# Fitting a nanobody to a YmaF family protein

The starting design was a 122-residue nanobody modelled against the strands and neighbouring loops of a YmaF family protein from Bacillaceae. All structures and binding effects here are computed estimates that experiments would have to confirm.

Target: MLIPIGTVKPHHSHRFFARTTLVKGHYHYIEGFTKTVNGNGLDGHVHAFQGITSNQGKHYHRFYSVTGPAIPLGDGGHYHEISDRTYYNYDEPLELLYGGVQYAANERPKHDHQFKGITYEAVGYDPYYERIFS

Starting binder: QVQLQESGGGLVQAGGSLRLSCAASGNVSGILYMGWYRQAPGKERELVAGITHGGRTFYADSVKGRFTISRDNAKNTVYLQMNSLKPEDTAVYYCAVLPIPPRYRGDGYDYWGQGTQVTVSS

Here is the predicted structure of the unmutated complex.
Amino acid sequence: MLIPIGTVKPHHSHRFFARTTLVKGHYHYIEGFTKTVNGNGLDGHVHAFQGITSNQGKHYHRFYSVTGPAIPLGDGGHYHEISDRTYYNYDEPLELLYGGVQYAANERPKHDHQFKGITYEAVGYDPYYERIFS
Amino acid sequence: QVQLQESGGGLVQAGGSLRLSCAASGNVSGILYMGWYRQAPGKERELVAGITHGGRTFYADSVKGRFTISRDNAKNTVYLQMNSLKPEDTAVYYCAVLPIPPRYRGDGYDYWGQGTQVTVSS
Repeated sequence: MLIPIGTVKPHHSHRFFARTTLVKGHYHYIEGFTKTVNGNGLDGHVHAFQGITSNQGKHYHRFYSVTGPAIPLGDGGHYHEISDRTYYNYDEPLELLYGGVQYAANERPKHDHQFKGITYEAVGYDPYYERIFS
Repeated sequence: QVQLQESGGGLVQAGGSLRLSCAASGNVSGILYMGWYRQAPGKERELVAGITHGGRTFYADSVKGRFTISRDNAKNTVYLQMNSLKPEDTAVYYCAVLPIPPRYRGDGYDYWGQGTQVTVSS
């Protein structure tokens, strides 16, 4: 299938939700929606995703990653795997300017967390596409 | 904003090898993801291999064990080593790039190369 990234409507996104690994006695949740893509379960497309973890102990982490390729479901839907590391506590993203967030006090040891999971079903999916893949 | 230069395609006999390259330049500090996709005449474009900035790799089942994707972060370049080529590997090969930060937009500013022809003769 042609992957007409960004040119054909409708686009779709996937919700994600995962708990990070336990590091230094705590964990965080990551959640949000991936960036949108025009694609289907058979074309191997991926989604970028980013966000900020849940706040735990007056700190948080940023994450900035990409899913694995689309994995088809038998009923015409699809999902993606997620597996990556957060940035260090209070680290800036490579290119993004530090927003309005405050850095926590420097007494906390530098650390990051891993996360792993799968996305939920596509959101914003057109019923028209369901007929194509069912 | 981001320019992609593909190279390394050509004509090769079955059982032979080719190495494709995709170099990203322009307004980009790095590559979040790069994938190789291919399209044969009359067929839809499909994933061949992909690699993330962290080094995680993905392969289509049809190429596992024969193709290897790798990257050179200093050059913003991704390579596809294609060994044990078969006539069914004949296609136009495209690289697709998600830069850091990714620039997915609703209007379709994803970055694709122009394509490089790979022809495997029997």

Numbering runs sequentially along each chain, without an antibody scheme, and residues belong to the binder unless assigned to the target.

In CDR1, L32 lay against target S65 and V66, and Y33 against target V46 and V66. In CDR2, T52 met target V66, R56 formed a salt bridge with target E81, and F58 covered target G68 and P69. In the framework, Y37 hydrogen-bonded to the backbone of target G44, and L47 touched target G44 and P69. From CDR3, I100 and P102 reached target Y64, P102 also met target A48, and Y104 rested on target K35 and V37.

## CDR1 and the edges of the site

Step 1 made S29I, Y33R and Y104I, and there was reason to expect much weaker binding. No reliable pose emerged. S29 had lacked a steady contact, so likelier causes were a charge beside target V46 and V66 or the loss of the Y104 ring.

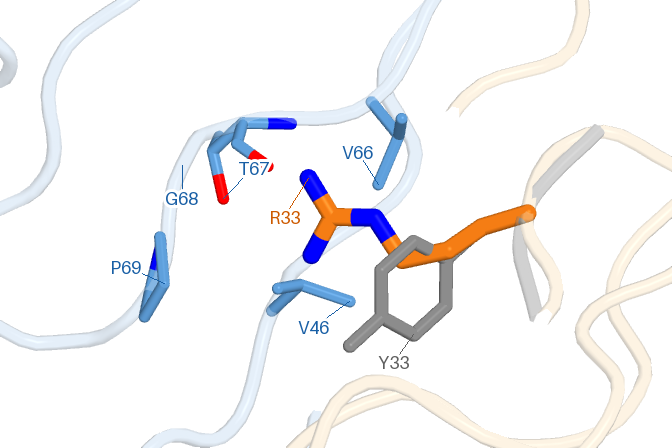
Y33R laid onto the earlier pose near target V46 and V66, with the old side chain gray, the new one orange and target residues blue. Throughout, dashed lines are the polar contacts of just the one model drawn; only those that persist from model to model count as bonds in the text.

With V28I, G54N, R105I and G106D in place at step 2, predicted binding was stronger than at the start. The pose shifted, and N54 hydrogen-bonded to target D84 through an amide that glycine lacks. The other new residues made no steady contact, so that bond was a plausible contributor, though never isolated. All four substitutions were carried forward.

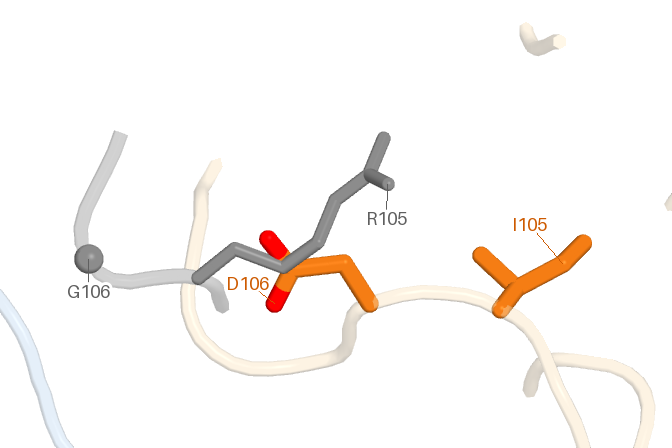
G106D and R105I, with the old binder laid onto the new pose.

## The surface around target V66 and P69

Step 3 introduced L32T, T52E and R56K, and predicted affinity fell far below the best design so far. The binder could not be placed with confidence. L32 had by then spanned target A48, Y64, S65 and V66, and T52 had touched that valine too, so added polarity may have suited the patch poorly.

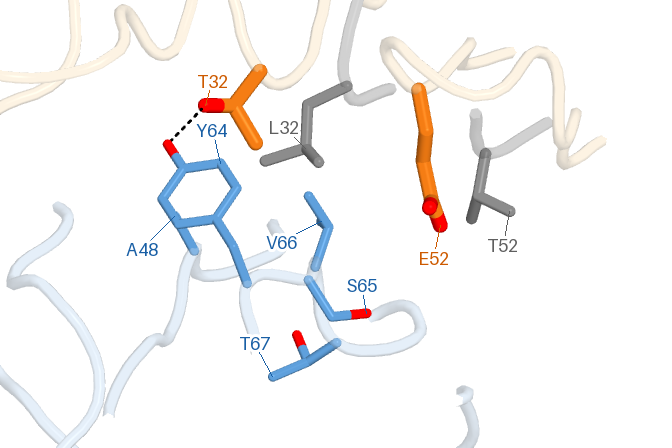
L32T and T52E beside target A48, Y64, S65 and V66.

With F58I, G108R and Y109I in step 4, the modelled association seemed to deteriorate sharply, leaving no dependable pose. G108 and Y109 had only grazed the target. F58 had covered target G68 and P69, and a flat ring often fits glycine and proline better than a branched chain does.

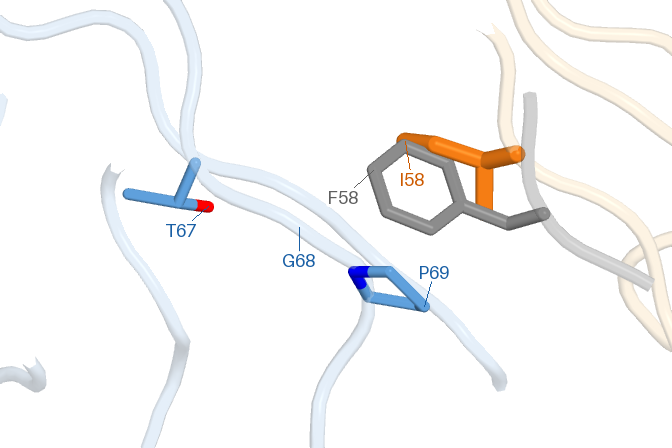
F58I beside target G68 and P69.

In step 5, L32W, Y33F and H53K were expected to weaken binding greatly. In a shifted pose, W32 lost target Y64 and S65, F33 lost target V66, and K53 gave up the histidine's contact with target S65. The bulkier tryptophan thus reached less of the strand than leucine had.

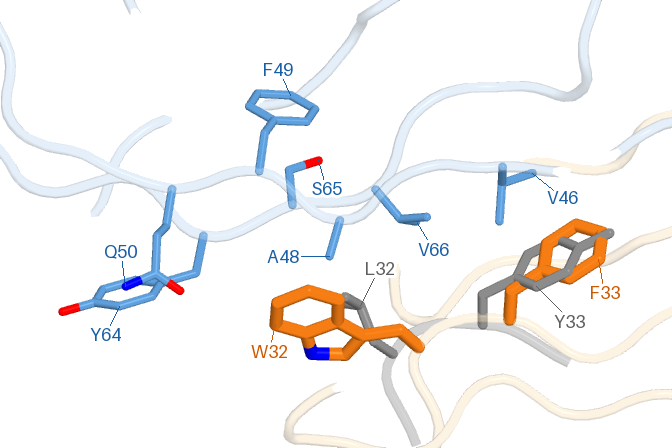
L32W and Y33F among target V46, A48, Y64 and V66.

With L32F, R56H, F58I and L98Y at step 6, computed binding was far weaker than for the best design so far. L32 and L98 had both touched target A48, and two rings might have crowded that spot, but the pose was too uncertain to tell.

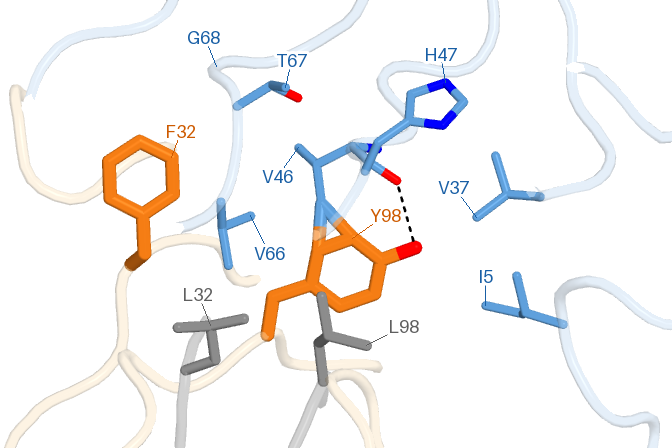
L98Y and L32F near target V46, H47 and V66.

Step 7 combined Y33I, R56L and L98N, and predicted affinity declined steeply. No trustworthy pose remained. Removing the ring over target V46 and V66, and putting a polar amide where leucine had met target A48, may both have cost hydrophobic packing.

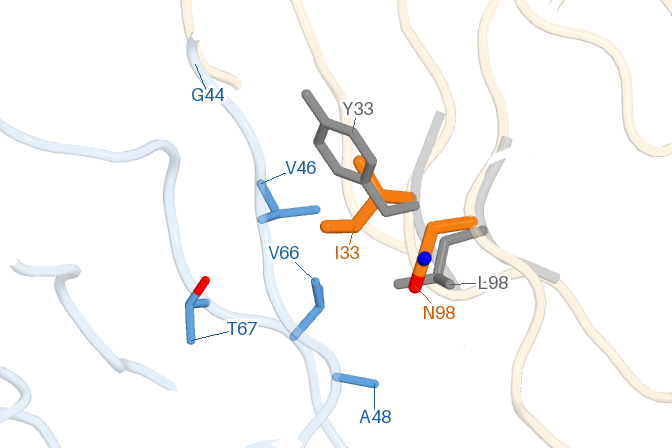
Y33I and L98N laid onto the earlier pose near target V46, A48 and V66.

With L32T, Y33V and L98E in step 8, the modelled association again appeared much poorer, and its geometry was unresolved. Two side chains serving target V66 had shrunk, and a carboxylate had replaced the leucine by target A48, whose methyl group cannot offset a charge.

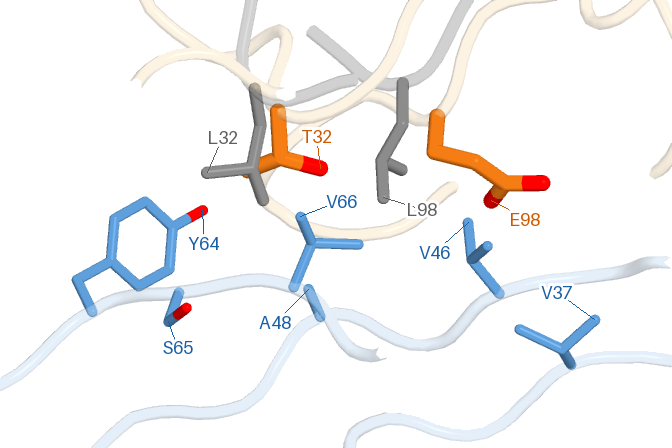
L32T and L98E laid onto the earlier pose near target A48, Y64 and V66.

## CDR2 and the flank of CDR3

Step 9 brought N54K, R56H and G108V, with reason to expect much weaker binding. As the pose moved, K54 formed a salt bridge with target D84 and V108 met target K35, but H56 only brushed target S83 and L32 lost target S65. These mixed changes did not readily explain so large a decline.

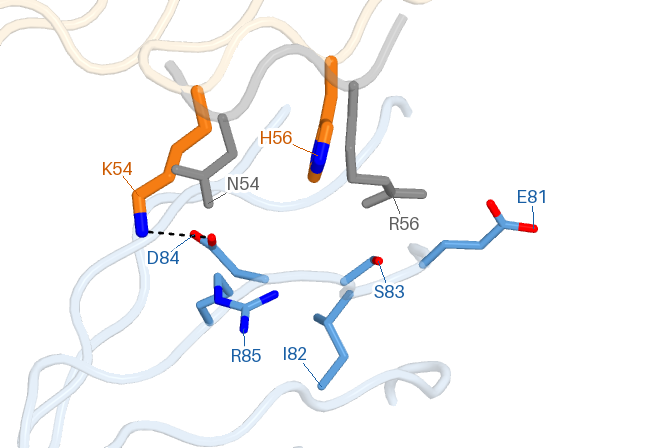
N54K and R56H beside target E81, S83 and D84.

With Y33F, R56Y, L98P and Y109M in place at step 10, predicted binding was far weaker, and no convincing pose was found. The residues facing target V46, V66, S83 and A48 had changed together, and proline may also have distorted the base of CDR3.

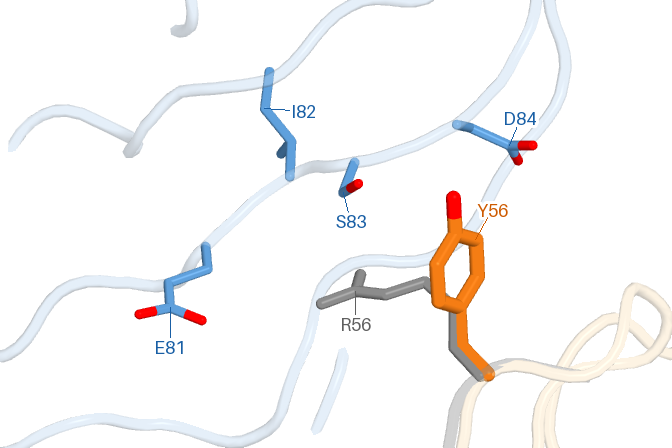
R56Y laid onto the earlier pose near target E81, S83 and D84.

For step 11, with F58S, G108Y and Y109H, computed affinity dropped far below the best design so far. Y108 gained packing and a hydrogen bond with target Q50. However, S58 kept only target P69, and in the shifted pose Y37 lost its bond to target G44. The new CDR3 contacts apparently could not make up for such losses.

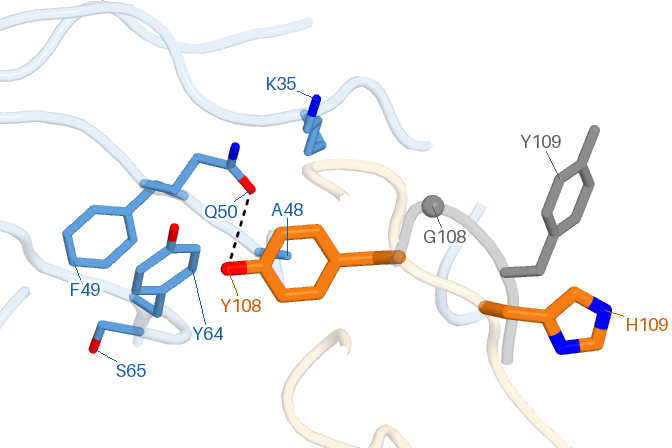
G108Y and Y109H near target K35, A48 and Q50, with the old binder laid onto the new pose.

With Y33F, R56E, F58L and Y109V in step 12, the modelled association seemed to worsen greatly. Without a reliable pose, possible causes included repulsion between E56 and target E81 or D84, and the missing ring over target P69.

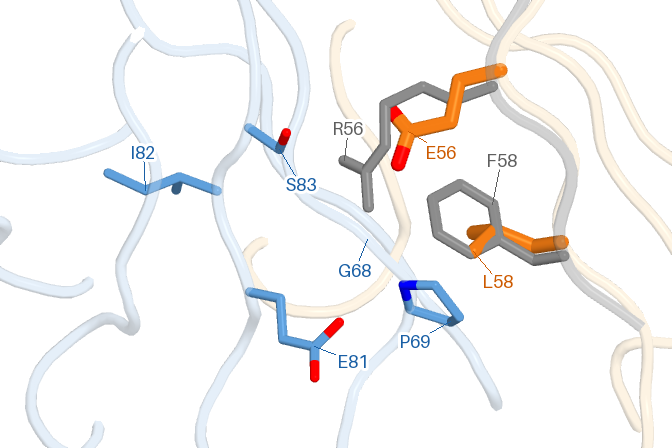
R56E and F58L laid onto the earlier pose near target G68, P69 and E81.

In step 13, T52K, F58Y and P101L were expected to strengthen binding. K52 hydrogen-bonded to the backbone of target V66 and S83, Y58 kept a ring on target G68 and P69, and L101 made no steady contact. The pose shifted, bringing L98 onto target V66 but parting N54 from target D84 and R56 from target S83. The three substitutions were kept, their separate contributions unknown.

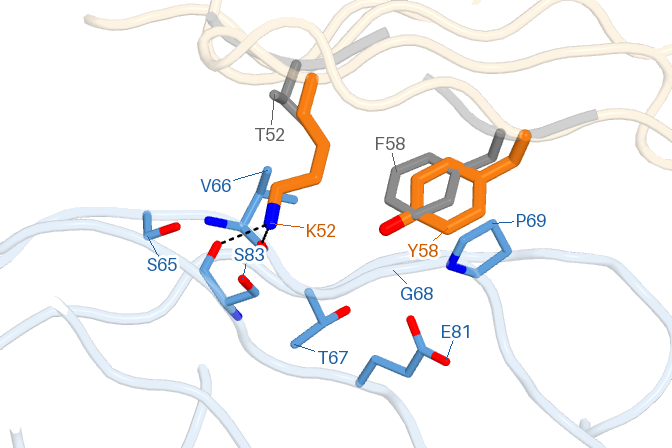
F58Y and T52K beside target V66, G68, P69 and S83.

## Where the binder loops meet the target strands

With L32T, L98H and P99S at step 14, predicted binding was much weaker than for the new best design so far. T32 retained target V66 but lost target Y64 and S65, while H98 traded target A48 and V66 for V46. The polar replacements seemed unable to reproduce the packing of the leucines.

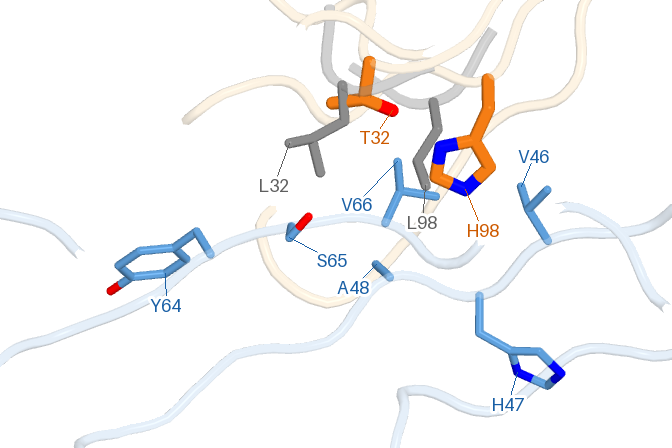
L98H and L32T among target V46, A48, Y64 and V66.

Step 15 made L32I, Y33L and K52V, and predicted affinity fell sharply, with no settled pose. Valine could not supply the lysine's hydrogen bonds. All three replacements were hydrophobic, which suggested that nonpolar character alone was insufficient around target V66.

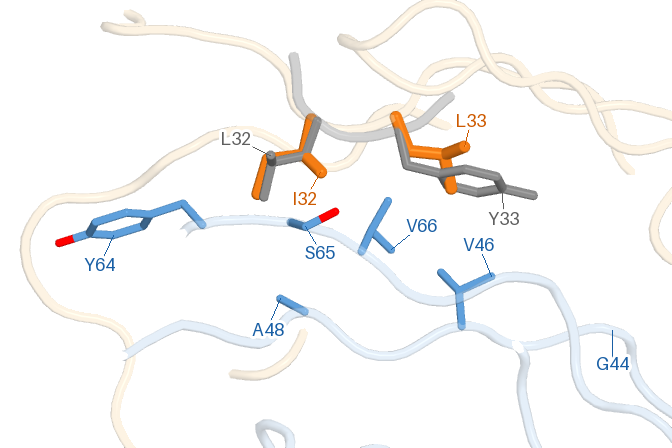
L32I and Y33L near target V46, S65 and V66.

With L32D, Y33F, D107Q and Y109D in step 16, the modelled association seemed to deteriorate. D32 hydrogen-bonded to the backbone of target V66, but lost target Y64 and S65 and sat near the like charge of target D84. F33 kept both valine contacts. In the shifted pose, K52 gained a salt bridge with target D84, perhaps limiting the damage.

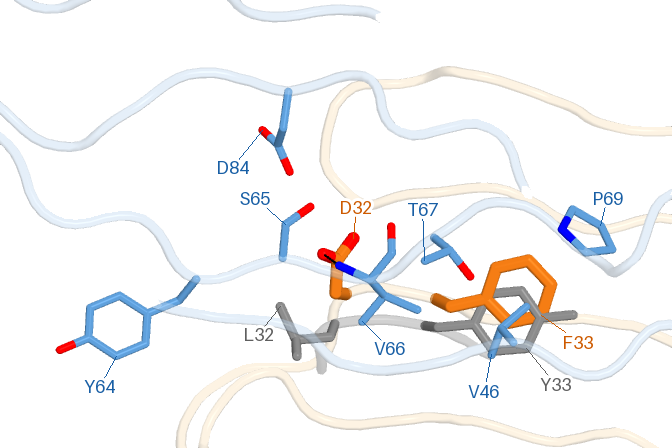
L32D and Y33F near target V46, V66 and D84.

Step 17 introduced Y33L, L98V and G108D, and much weaker binding was expected. L33 still touched target V46 and V66, but the shorter V98 only skimmed target V46 and A48. The pose moved and D106 lost a hydrogen bond to target Y64, so the cost may have spread beyond the substituted sites.

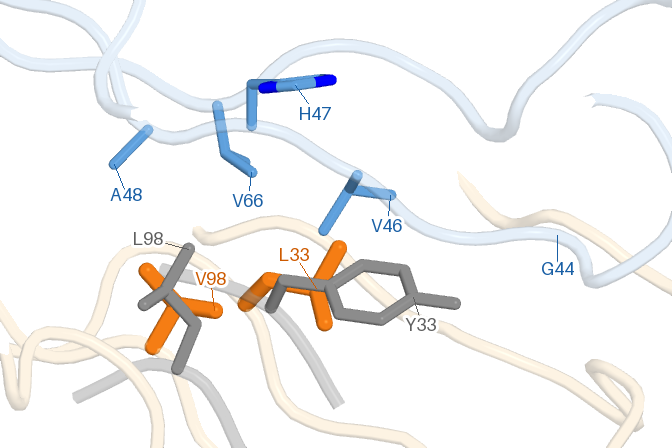
L98V and Y33L beside target V46, A48 and V66.

With K52A, P99V and G108A in place at step 18, predicted binding was stronger than for the best design so far. A52 gave up the lysine's hydrogen bonds, V99 made no steady contact, and A108 only brushed target A48 and Y64. Yet N54 regained its bond to target D84, and R56 hydrogen-bonded to target S83. A small residue at 52 may have let its neighbours settle, though the three substitutions were tested, and kept, together.

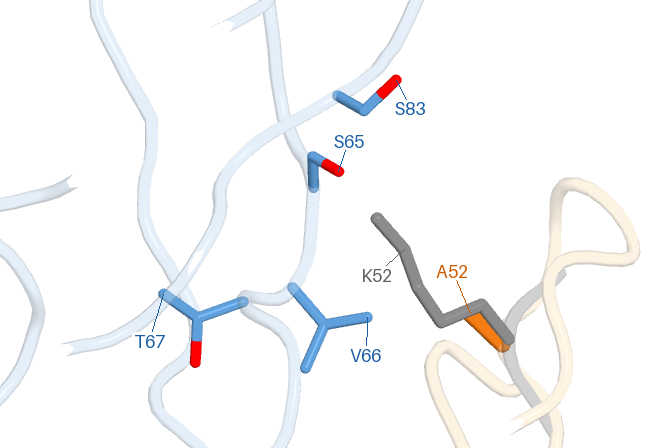
K52A beside target S65, V66 and S83.

## What this target wants from a binder

The best design overall came from step 18 and was predicted to bind far better than the start. It carried V28I, T52A, G54N, F58Y, P99V, P101L, R105I, G106D and G108A.

Final binder: QVQLQESGGGLVQAGGSLRLSCAASGNISGILYMGWYRQAPGKERELVAGIAHNGRTYYADSVKGRFTISRDNAKNTVYLQMNSLKPEDTAVYYCAVLVILPRYIDDAYDYWGQGTQVTVSS

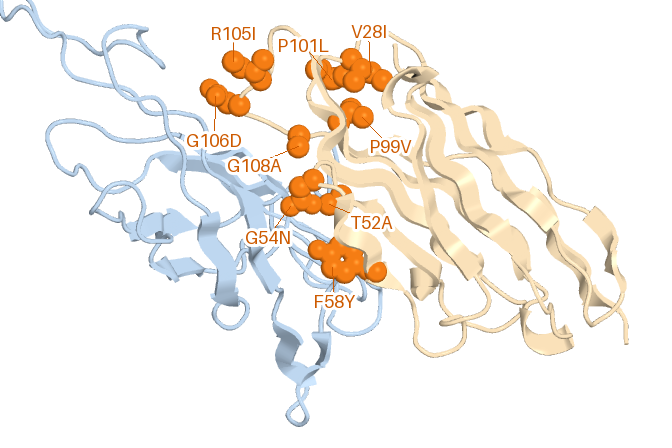
The final complex, with the target pale blue, the binder pale orange and side chains that differ from the start as orange spheres.

Because substitutions always came in groups, preferences at single positions remain inferences. The predictions favored a closely fitted hydrophobic centre: L32 along target Y64 to V66, Y33 over target V46 and V66, and L98 on target A48. They also favored an aromatic ring at 58 over target G68 and P69. Y37, L47 and I100 supported the interface but were never varied.

Around that centre, the predictions favored polar partners. H53, N54 and R56 hydrogen-bonded among target S65, S83 and D84, while position 52 could be as small as alanine. In CDR3, residues 105 to 107 made backbone hydrogen bonds with target Y64 or K35, and D107 formed a salt bridge with that lysine.

The predictions disfavored every combination that replaced L32, Y33, R56 or L98, even conservatively, or removed the ring at 58. They favored preserving the central packing while adding hydrogen bonds at its edge, since a new salt bridge or a larger side chain was no guarantee of improvement.